Q: The target is DNA-directed RNA polymerase subunit omega from Clostridia: MKQPSLDELEKRAGSKYALAVLAAKRARMLTESQFAAQYPKGTKPVTIALMEIAAGKIKYEWGKKKA

The starting antibody Fv, with heavy (HC) and light (LC) chains each numbered sequentially: VH: EVQLVQSGAEVKKPGESLKISCKGSGYIFTHHSIGWVRQMPGKGLEWMGIINPEYSVIRYSPSFQGQVTISADKSITTAYLQWSSLKASDTAMYYCARDHNLFFEDHRMLWGQGTLVTVSS VL: DIVMTQTPLSSPVTLGQPASISCRSSQSVADFDGTNLLSWLQQRPGQPPRLLIYEASNRDSGVPDRFSGSGAGTDFTLKISRVEAEDVGVYYCMQILRLPTTFGGGTKVEIK

A model of the two together, with the target as the first chain:
Amino acid sequence: MKQPSLDELEKRAGSKYALAVLAAKRARMLTESQFAAQYPKGTKPVTIALMEIAAGKIKYEWGKKKA
Amino acid sequence: EVQLVQSGAEVKKPGESLKISCKGSGYIFTHHSIGWVRQMPGKGLEWMGIINPEYSVIRYSPSFQGQVTISADKSITTAYLQWSSLKASDTAMYYCARDHNLFFEDHRMLWGQGTLVTVSS
Amino acid sequence: DIVMTQTPLSSPVTLGQPASISCRSSQSVADFDGTNLLSWLQQRPGQPPRLLIYEASNRDSGVPDRFSGSGAGTDFTLKISRVEAEDVGVYYCMQILRLPTTFGGGTKVEIK
Repeated sequence: MKQPSLDELEKRAGSKYALAVLAAKRARMLTESQFAAQYPKGTKPVTIALMEIAAGKIKYEWGKKKA
Repeated sequence: EVQLVQSGAEVKKPGESLKISCKGSGYIFTHHSIGWVRQMPGKGLEWMGIINPEYSVIRYSPSFQGQVTISADKSITTAYLQWSSLKASDTAMYYCARDHNLFFEDHRMLWGQGTLVTVSS
Repeated sequence: DIVMTQTPLSSPVTLGQPASISCRSSQSVADFDGTNLLSWLQQRPGQPPRLLIYEASNRDSGVPDRFSGSGAGTDFTLKISRVEAEDVGVYYCMQILRLPTTFGGGTKVEIK
């Protein structure tokens, strides 16, 4: 799975800070739950999170508050 | 509008093959995984497995590993559940479901209407 | 596998009276953030399951407020404050924290 561009990610998240928070939070959730099992073996949780953000799947507000 | 629509009821004999379908519409099919759930007559719900159609990643419940095949065709937004050789004990209602995921903008859980499979000699 | 145990198996209730359904898991269904990945499903006679409650206590869209969920960790409760005729059916708890996804055995709510 290929990592998306920083420009597209920042556009989706609204700022570099929001992007970092959102990606980290989602990546931790993926690591500690079954959701990572739905992605190709060996894909790092942070890469999955960035792909989800780039695709517009993730709620923006998730990066600012507890899910 | 946003829905999962399953193929119609099937009446089969033991030993026959069968492939049933679950068509998703009204949403971006590749953004969501599709799970399959069995409900035997008068019994509860049993999770069979799940497919992420974006990457064709499939996970089976240990109870169903090797018993069925899960697949999808993202070009027609359809997931499939397949048996190579049906048994009378496969008689059940089969549901497809789109998982709930609160991290997603489109987080709704969806259920198909069910496909009744009857296997009798 | 996380085993989900529901009680009671059957809950006959008088119209307008409350019903309470218990679900216990063999291990915690809370994620890293403390969010309980526990859902309640309703299956009316002859219909597919329907999501009622997610994350233990949040009602899905269009679910009447007479349905409420509570609990944390391994112990969860679904309450119907005033049972109506349309509430007849089987209720399942479901955990989505770990594969395989598992369901409780179901609780049949019926009018007596």

A: All structures and binding effects here are computed predictions, with no experimental measurement behind them.

Q: HC H31, in CDR-H1, rests against target K57. Does HC H31→E reduce the binder's affinity?

A: Yes, predicted affinity decreases, so the starting design remains the reference for comparison. The glutamate cannot be placed reliably, leaving no contacts to explain the loss.

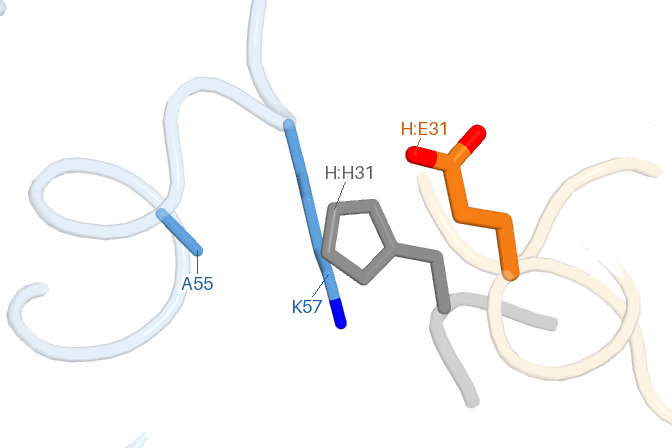
HC H31→E near target A55 and K57, with the old side chain gray, the new one orange and target residues blue. Dashes in these pictures mark polar contacts in a single prediction; the text follows the consensus of the predictions, so the two can differ.

Q: LC F32, in CDR-L1, lies against target R28, M29 and E32. Would you expect LC F32→S to destabilise the complex?

A: No, modelled stability stays about the same, and the reference is kept. Serine hydrogen-bonds to target E32, and LC D33 gains a salt bridge with target R28. However, LC D31 and D33 now sit near the like-charged target E32, so gains and costs may cancel.

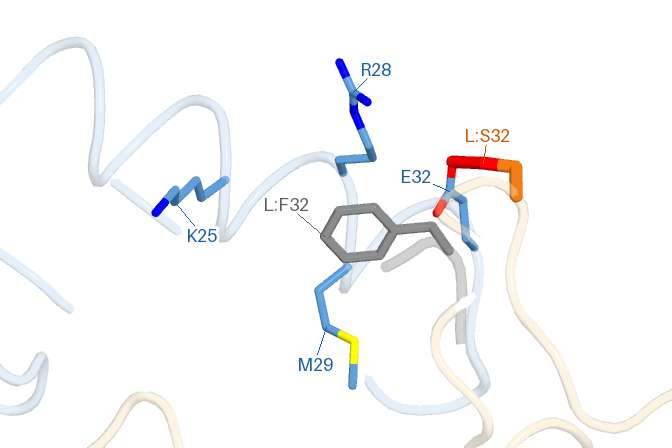
LC F32→S with target K25, R28, M29 and E32.

Q: LC R98, in CDR-L3, only grazes target E32 and Q34. Does LC R98→F gain or lose affinity?

A: Neither; predicted affinity is conserved, and the reference stands. Phenylalanine is just as peripheral, which probably explains the tolerance. A new hydrogen bond from LC T101 to target Q34 brings no evident benefit.

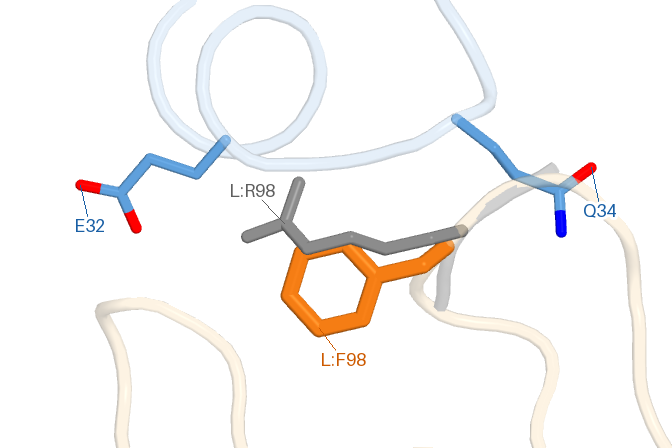
LC R98→F with target E32 and Q34.

Q: HC H107, in CDR-H3, brushes target K59, while LC D31 contacts target M29. Does HC H107→N + LC D31→A reduce affinity?

A: No, computed affinity seems steady, and neither mutation is kept. Asparagine still skims target K59 and alanine still meets M29, so the interface changes little.

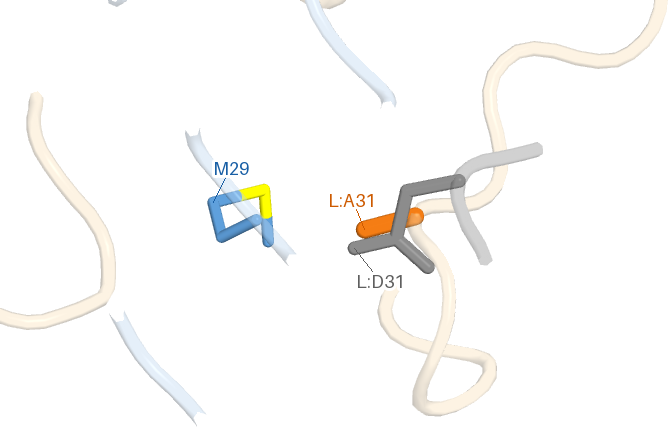
LC D31→A with target M29.

Q: Returning to HC H31 and its contact with target K57, would you expect HC H31→Q to destabilise the complex?

A: Yes, the complex is predicted to be less stable, so histidine stays. Glutamine's position is uncertain. Since both an acidic and a neutral replacement lose ground, the histidine ring itself may matter.

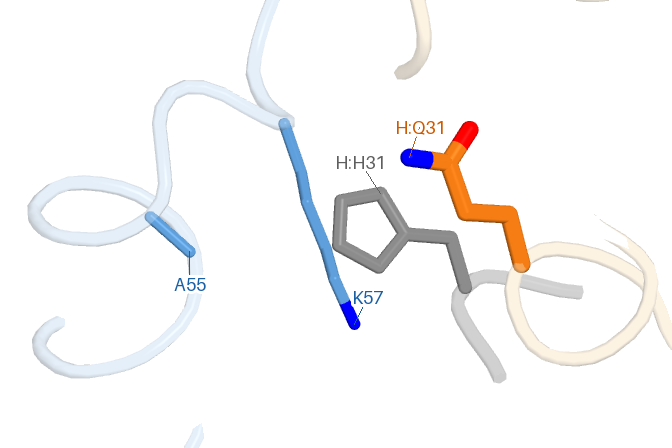
HC H31→Q with target A55 and K57.

Q: HC E105 shares a backbone hydrogen bond with target K57 and touches K59, while LC R98 sits at the fringe of target E32 and Q34. Explain whether HC E105→Q + LC R98→S gains or loses affinity.

A: Neither; modelled affinity holds, as does the reference. Glutamine retains both contacts and adds a hydrogen bond to the target I58 backbone, but HC F103 loses contact with target W62. Serine scarcely reaches target Q34. Neither original charge appears essential.

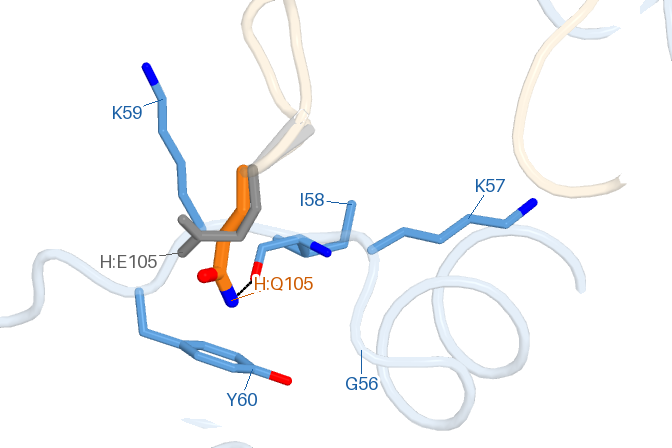
HC E105→Q with target K57, I58 and K59.

Q: LC D31 lies against target M29. Does LC D31→L reduce affinity?

A: No, predicted affinity increases, and this design becomes the reference. Leucine keeps that contact. Elsewhere, HC N101 gains a hydrogen bond to target R26, HC L102 reaches target M29, and LC I96 meets target F35. A sizeable nonpolar side chain probably suits methionine better than a carboxylate, which is costly to shield from water. Alanine may have been too small, though it appeared only alongside another mutation.

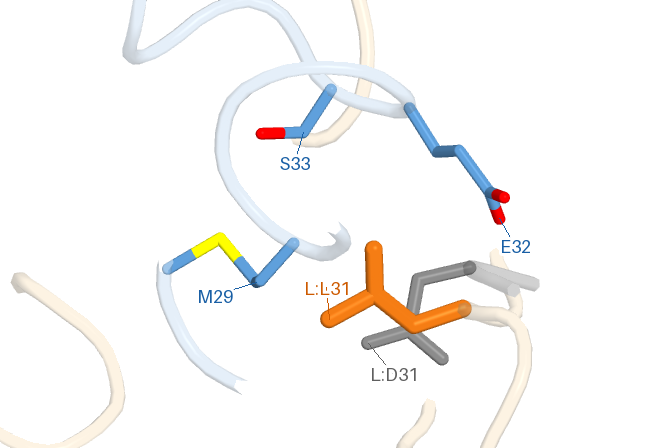
LC D31→L with target M29, E32 and S33.

Q: In this reference, HC E105 pairs its backbone with that of target K57. Would you expect HC E105→S to destabilise the complex?

A: No, expected stability is about the same, and glutamate is retained. Serine makes the same bond. Together with the glutamine design, this suggests that the main chain does the work here.

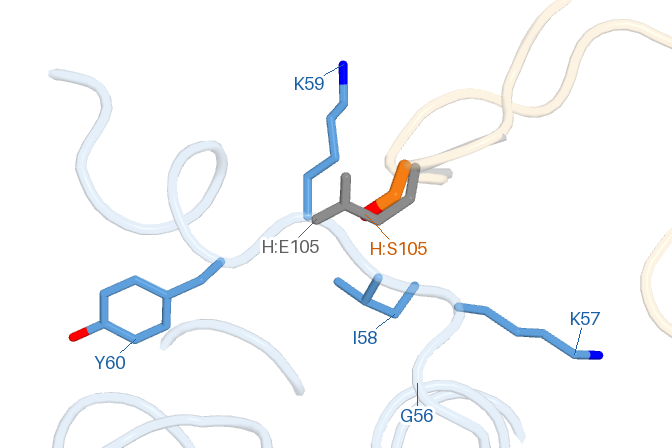
HC E105→S with target K57, I58 and K59.

Q: HC I50, in CDR-H2, hardly reaches target Q38, and LC F32 now covers target K25, R28, M29 and E32. Does HC I50→L + LC F32→S gain or lose affinity?

A: It gains predicted affinity, and both mutations enter the reference. Leucine settles against target Q38, while serine hydrogen-bonds to target E32 through both backbone and side chain. LC L31 also reaches target E32 and LC T101 bonds to target Q34, although HC N101 loses its bond to target R26.

The serine made little difference earlier, so the gain could come from HC L50. Alternatively, serine may fit better now that LC D31 no longer puts a negative charge near target E32. This design cannot separate the two.

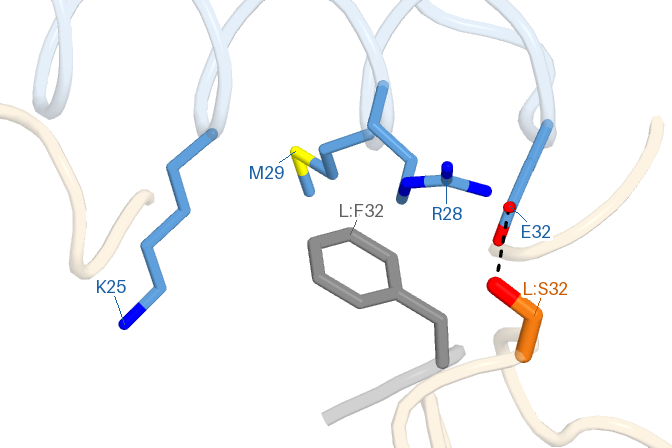
LC F32→S with target K25, R28, M29 and E32.

Q: HC L50 contacts target Q38, and HC Y55 lies across target M1, Y39 and P40. Does HC L50→Y + HC Y55→F reduce affinity?

A: No, computed affinity seems steady, leaving the reference unchanged. HC Y50 still contacts target Q38 and adds a hydrogen bond to its backbone. HC F55 keeps the same partners, suggesting that the ring matters more than the hydroxyl there.

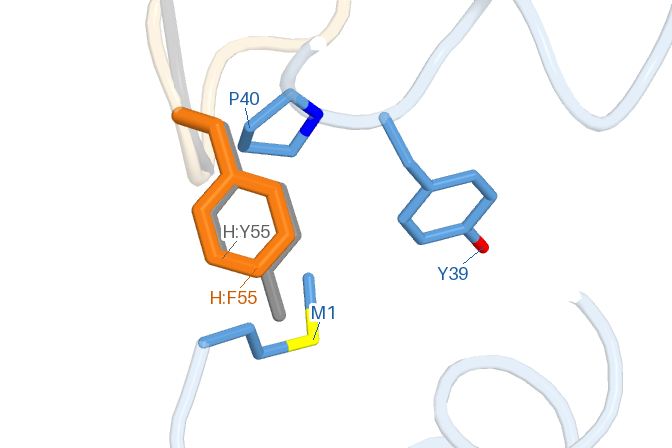
HC Y55→F with target M1, Y39 and P40.

Q: HC V57 nestles against target Q38, Y39 and P40, and HC R59 hydrogen-bonds to the target A37 backbone. Would you expect HC V57→D + HC R59→V to destabilise the complex?

A: Yes, the predicted destabilisation is large, and the pair is dropped. Aspartate keeps the same neighbours, probably at the cost of burying charge against tyrosine and proline rings. Valine touches target A37 and Q38 but cannot replace arginine's hydrogen bond.

The light chain's contacts change too: LC I96 loses its bond to target Q34, LC L99 trades target Q34 for F35, and LC L31 leaves target E32. Either mutation, or both, could be responsible.

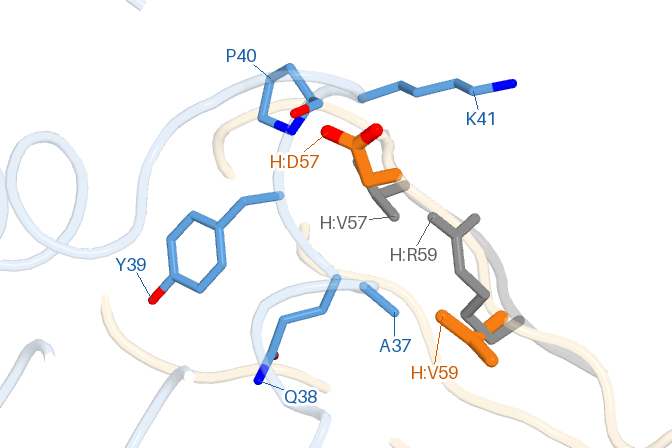
HC V57→D + HC R59→V with target A37, Q38, Y39 and P40.

Q: HC L102 now only grazes target K59. LC I96 bonds through its backbone to target Q34 and touches F35. Explain whether HC L102→Y + LC I96→T gains or loses affinity.

A: Neither; predicted affinity is conserved, so the reference stays. Tyrosine makes a backbone hydrogen bond to target K59, while threonine keeps the bond to target Q34 but loses the F35 contact. These changes may offset each other.

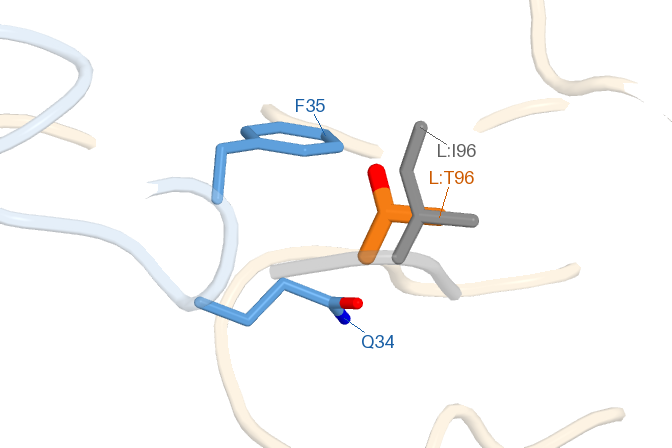
LC I96→T with target Q34 and F35.

Q: Starting again from that glancing contact with target K59, does HC L102→P reduce affinity?

A: No, modelled affinity increases, making this the new reference. Proline lies against target M29 and F35, and its backbone hydrogen-bonds to target R26. HC N101 also engages target R26 and F35, and HC F103 reaches target I58. The contacts of LC L31 with target E32 and LC T101 with target Q34 are lost. Proline restricts the backbone as leucine and tyrosine cannot, and may hold CDR-H3 in a shape that fits the target's helical surface.

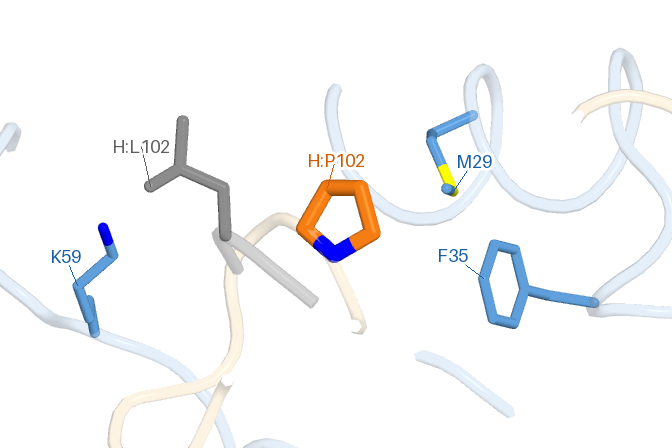
HC L102→P with target M29, F35 and K59.

Q: HC R59 bonds to the target A37 backbone, and HC F104 sits among target R26, K57 and I58. Would you expect HC R59→G + HC F104→R to destabilise the complex?

A: Yes, the complex is predicted to be far less stable, and neither mutation is kept. Glycine makes no lasting contact. The new arginine forms a salt bridge with target E52 and a hydrogen bond to target Y39, but lies close to the positive target residues R26 and K57. HC N101 and P102 lose their bonds to target R26, and HC P102 leaves target M29. Charge repulsion and the lost bond to target A37 plausibly both contribute, in unknown shares.

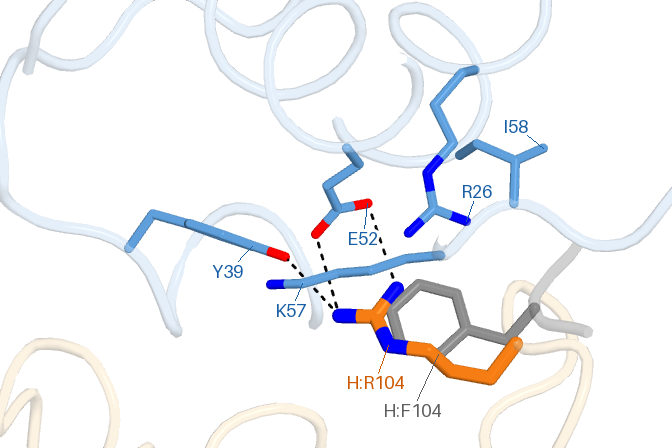
HC F104→R with target R26, Y39, E52, K57 and I58.

Q: LC T101 makes only marginal contact with target Q34. Does LC T101→E gain or lose affinity against the reference?

A: Neither; expected affinity is conserved, and threonine stays. Glutamate hydrogen-bonds to target Q34, while HC F103 loses contact with target I58. The new bond may do little more than replace one to water.

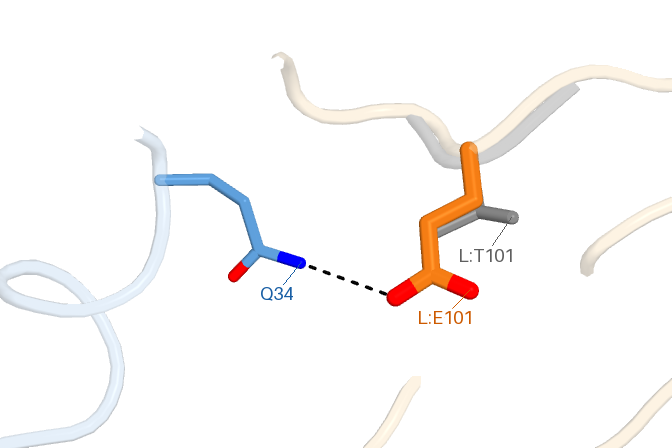
LC T101→E with target Q34.

Q: LC L97 touches target S33 and pairs backbones with target Q34, which LC T101 skims. Does LC L97→Y + LC T101→I reduce affinity?

A: No, predicted affinity seems steady, and the reference holds. Tyrosine preserves the backbone pairing, leans on target E32 and bonds to its backbone. Isoleucine has no consistent contact, and HC F103 again leaves target I58. The backbone pairing may matter more than either side chain.

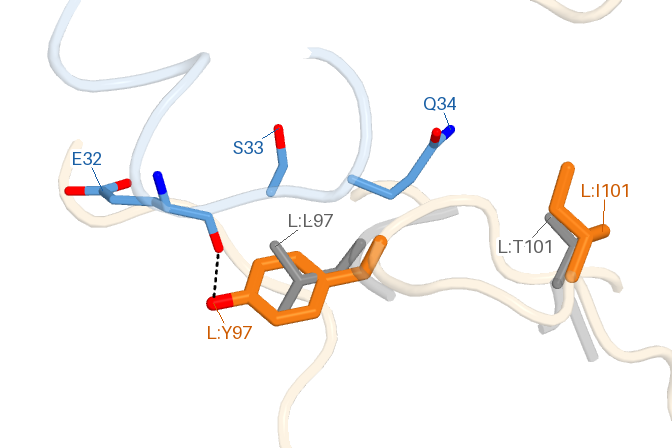
LC L97→Y + LC T101→I with target E32, S33 and Q34.

Q: HC D99, in CDR-H3, just brushes target Q34. Would you expect HC D99→I to destabilise the complex?

A: No, computed stability stays about the same, and the mutation is not carried forward. Isoleucine only grazes target F35 and Q38, and LC T101 regains its bond to target Q34. The side chain seems too loosely engaged to matter much.

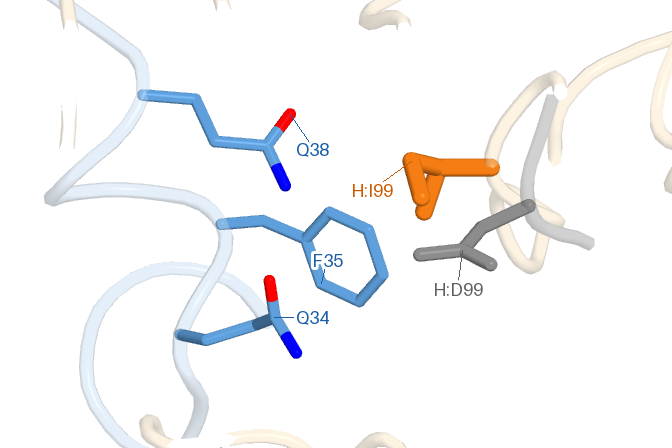
HC D99→I with target Q34, F35 and Q38.

Q: Which design is best overall?

A: The one carrying HC I50→L + HC L102→P + LC D31→L + LC F32→S. It is predicted to bind far better than the start, with moderate confidence in the modelled interface.

Its sequence is: VH: EVQLVQSGAEVKKPGESLKISCKGSGYIFTHHSIGWVRQMPGKGLEWMGLINPEYSVIRYSPSFQGQVTISADKSITTAYLQWSSLKASDTAMYYCARDHNPFFEDHRMLWGQGTLVTVSS VL: DIVMTQTPLSSPVTLGQPASISCRSSQSVALSDGTNLLSWLQQRPGQPPRLLIYEASNRDSGVPDRFSGSGAGTDFTLKISRVEAEDVGVYYCMQILRLPTTFGGGTKVEIK

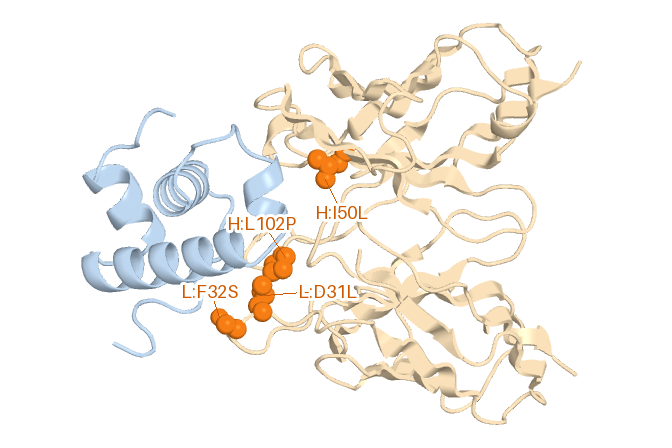
The whole final complex, with the target pale blue, the binder pale orange and side chains that differ from the start as orange spheres.

Q: What does this target want from a binder?

A: The predictions favor nonpolar cover for target M29 and F35, with leucine at LC 31 meeting the methionine and proline at HC 102 meeting both. They also favor, as a pair, HC L50 against target Q38 and the small, polar LC S32 beside target E32.

They support keeping HC H31 against target K57, aromatic rings at HC 55 and 104, nonpolar HC V57 by target Y39 and P40, and HC R59 bonded to target A37, although the evidence for all but the histidine comes from paired mutations. Backbone bonds from HC 105 to target K57 and from LC 96 and 97 to target Q34 tolerate different side chains.

The likely things to avoid are negative charge at HC 57, positive charge at HC 104 and the loss of HC H31 or R59. Extra hydrogen bonds at the fringe bring little predicted gain.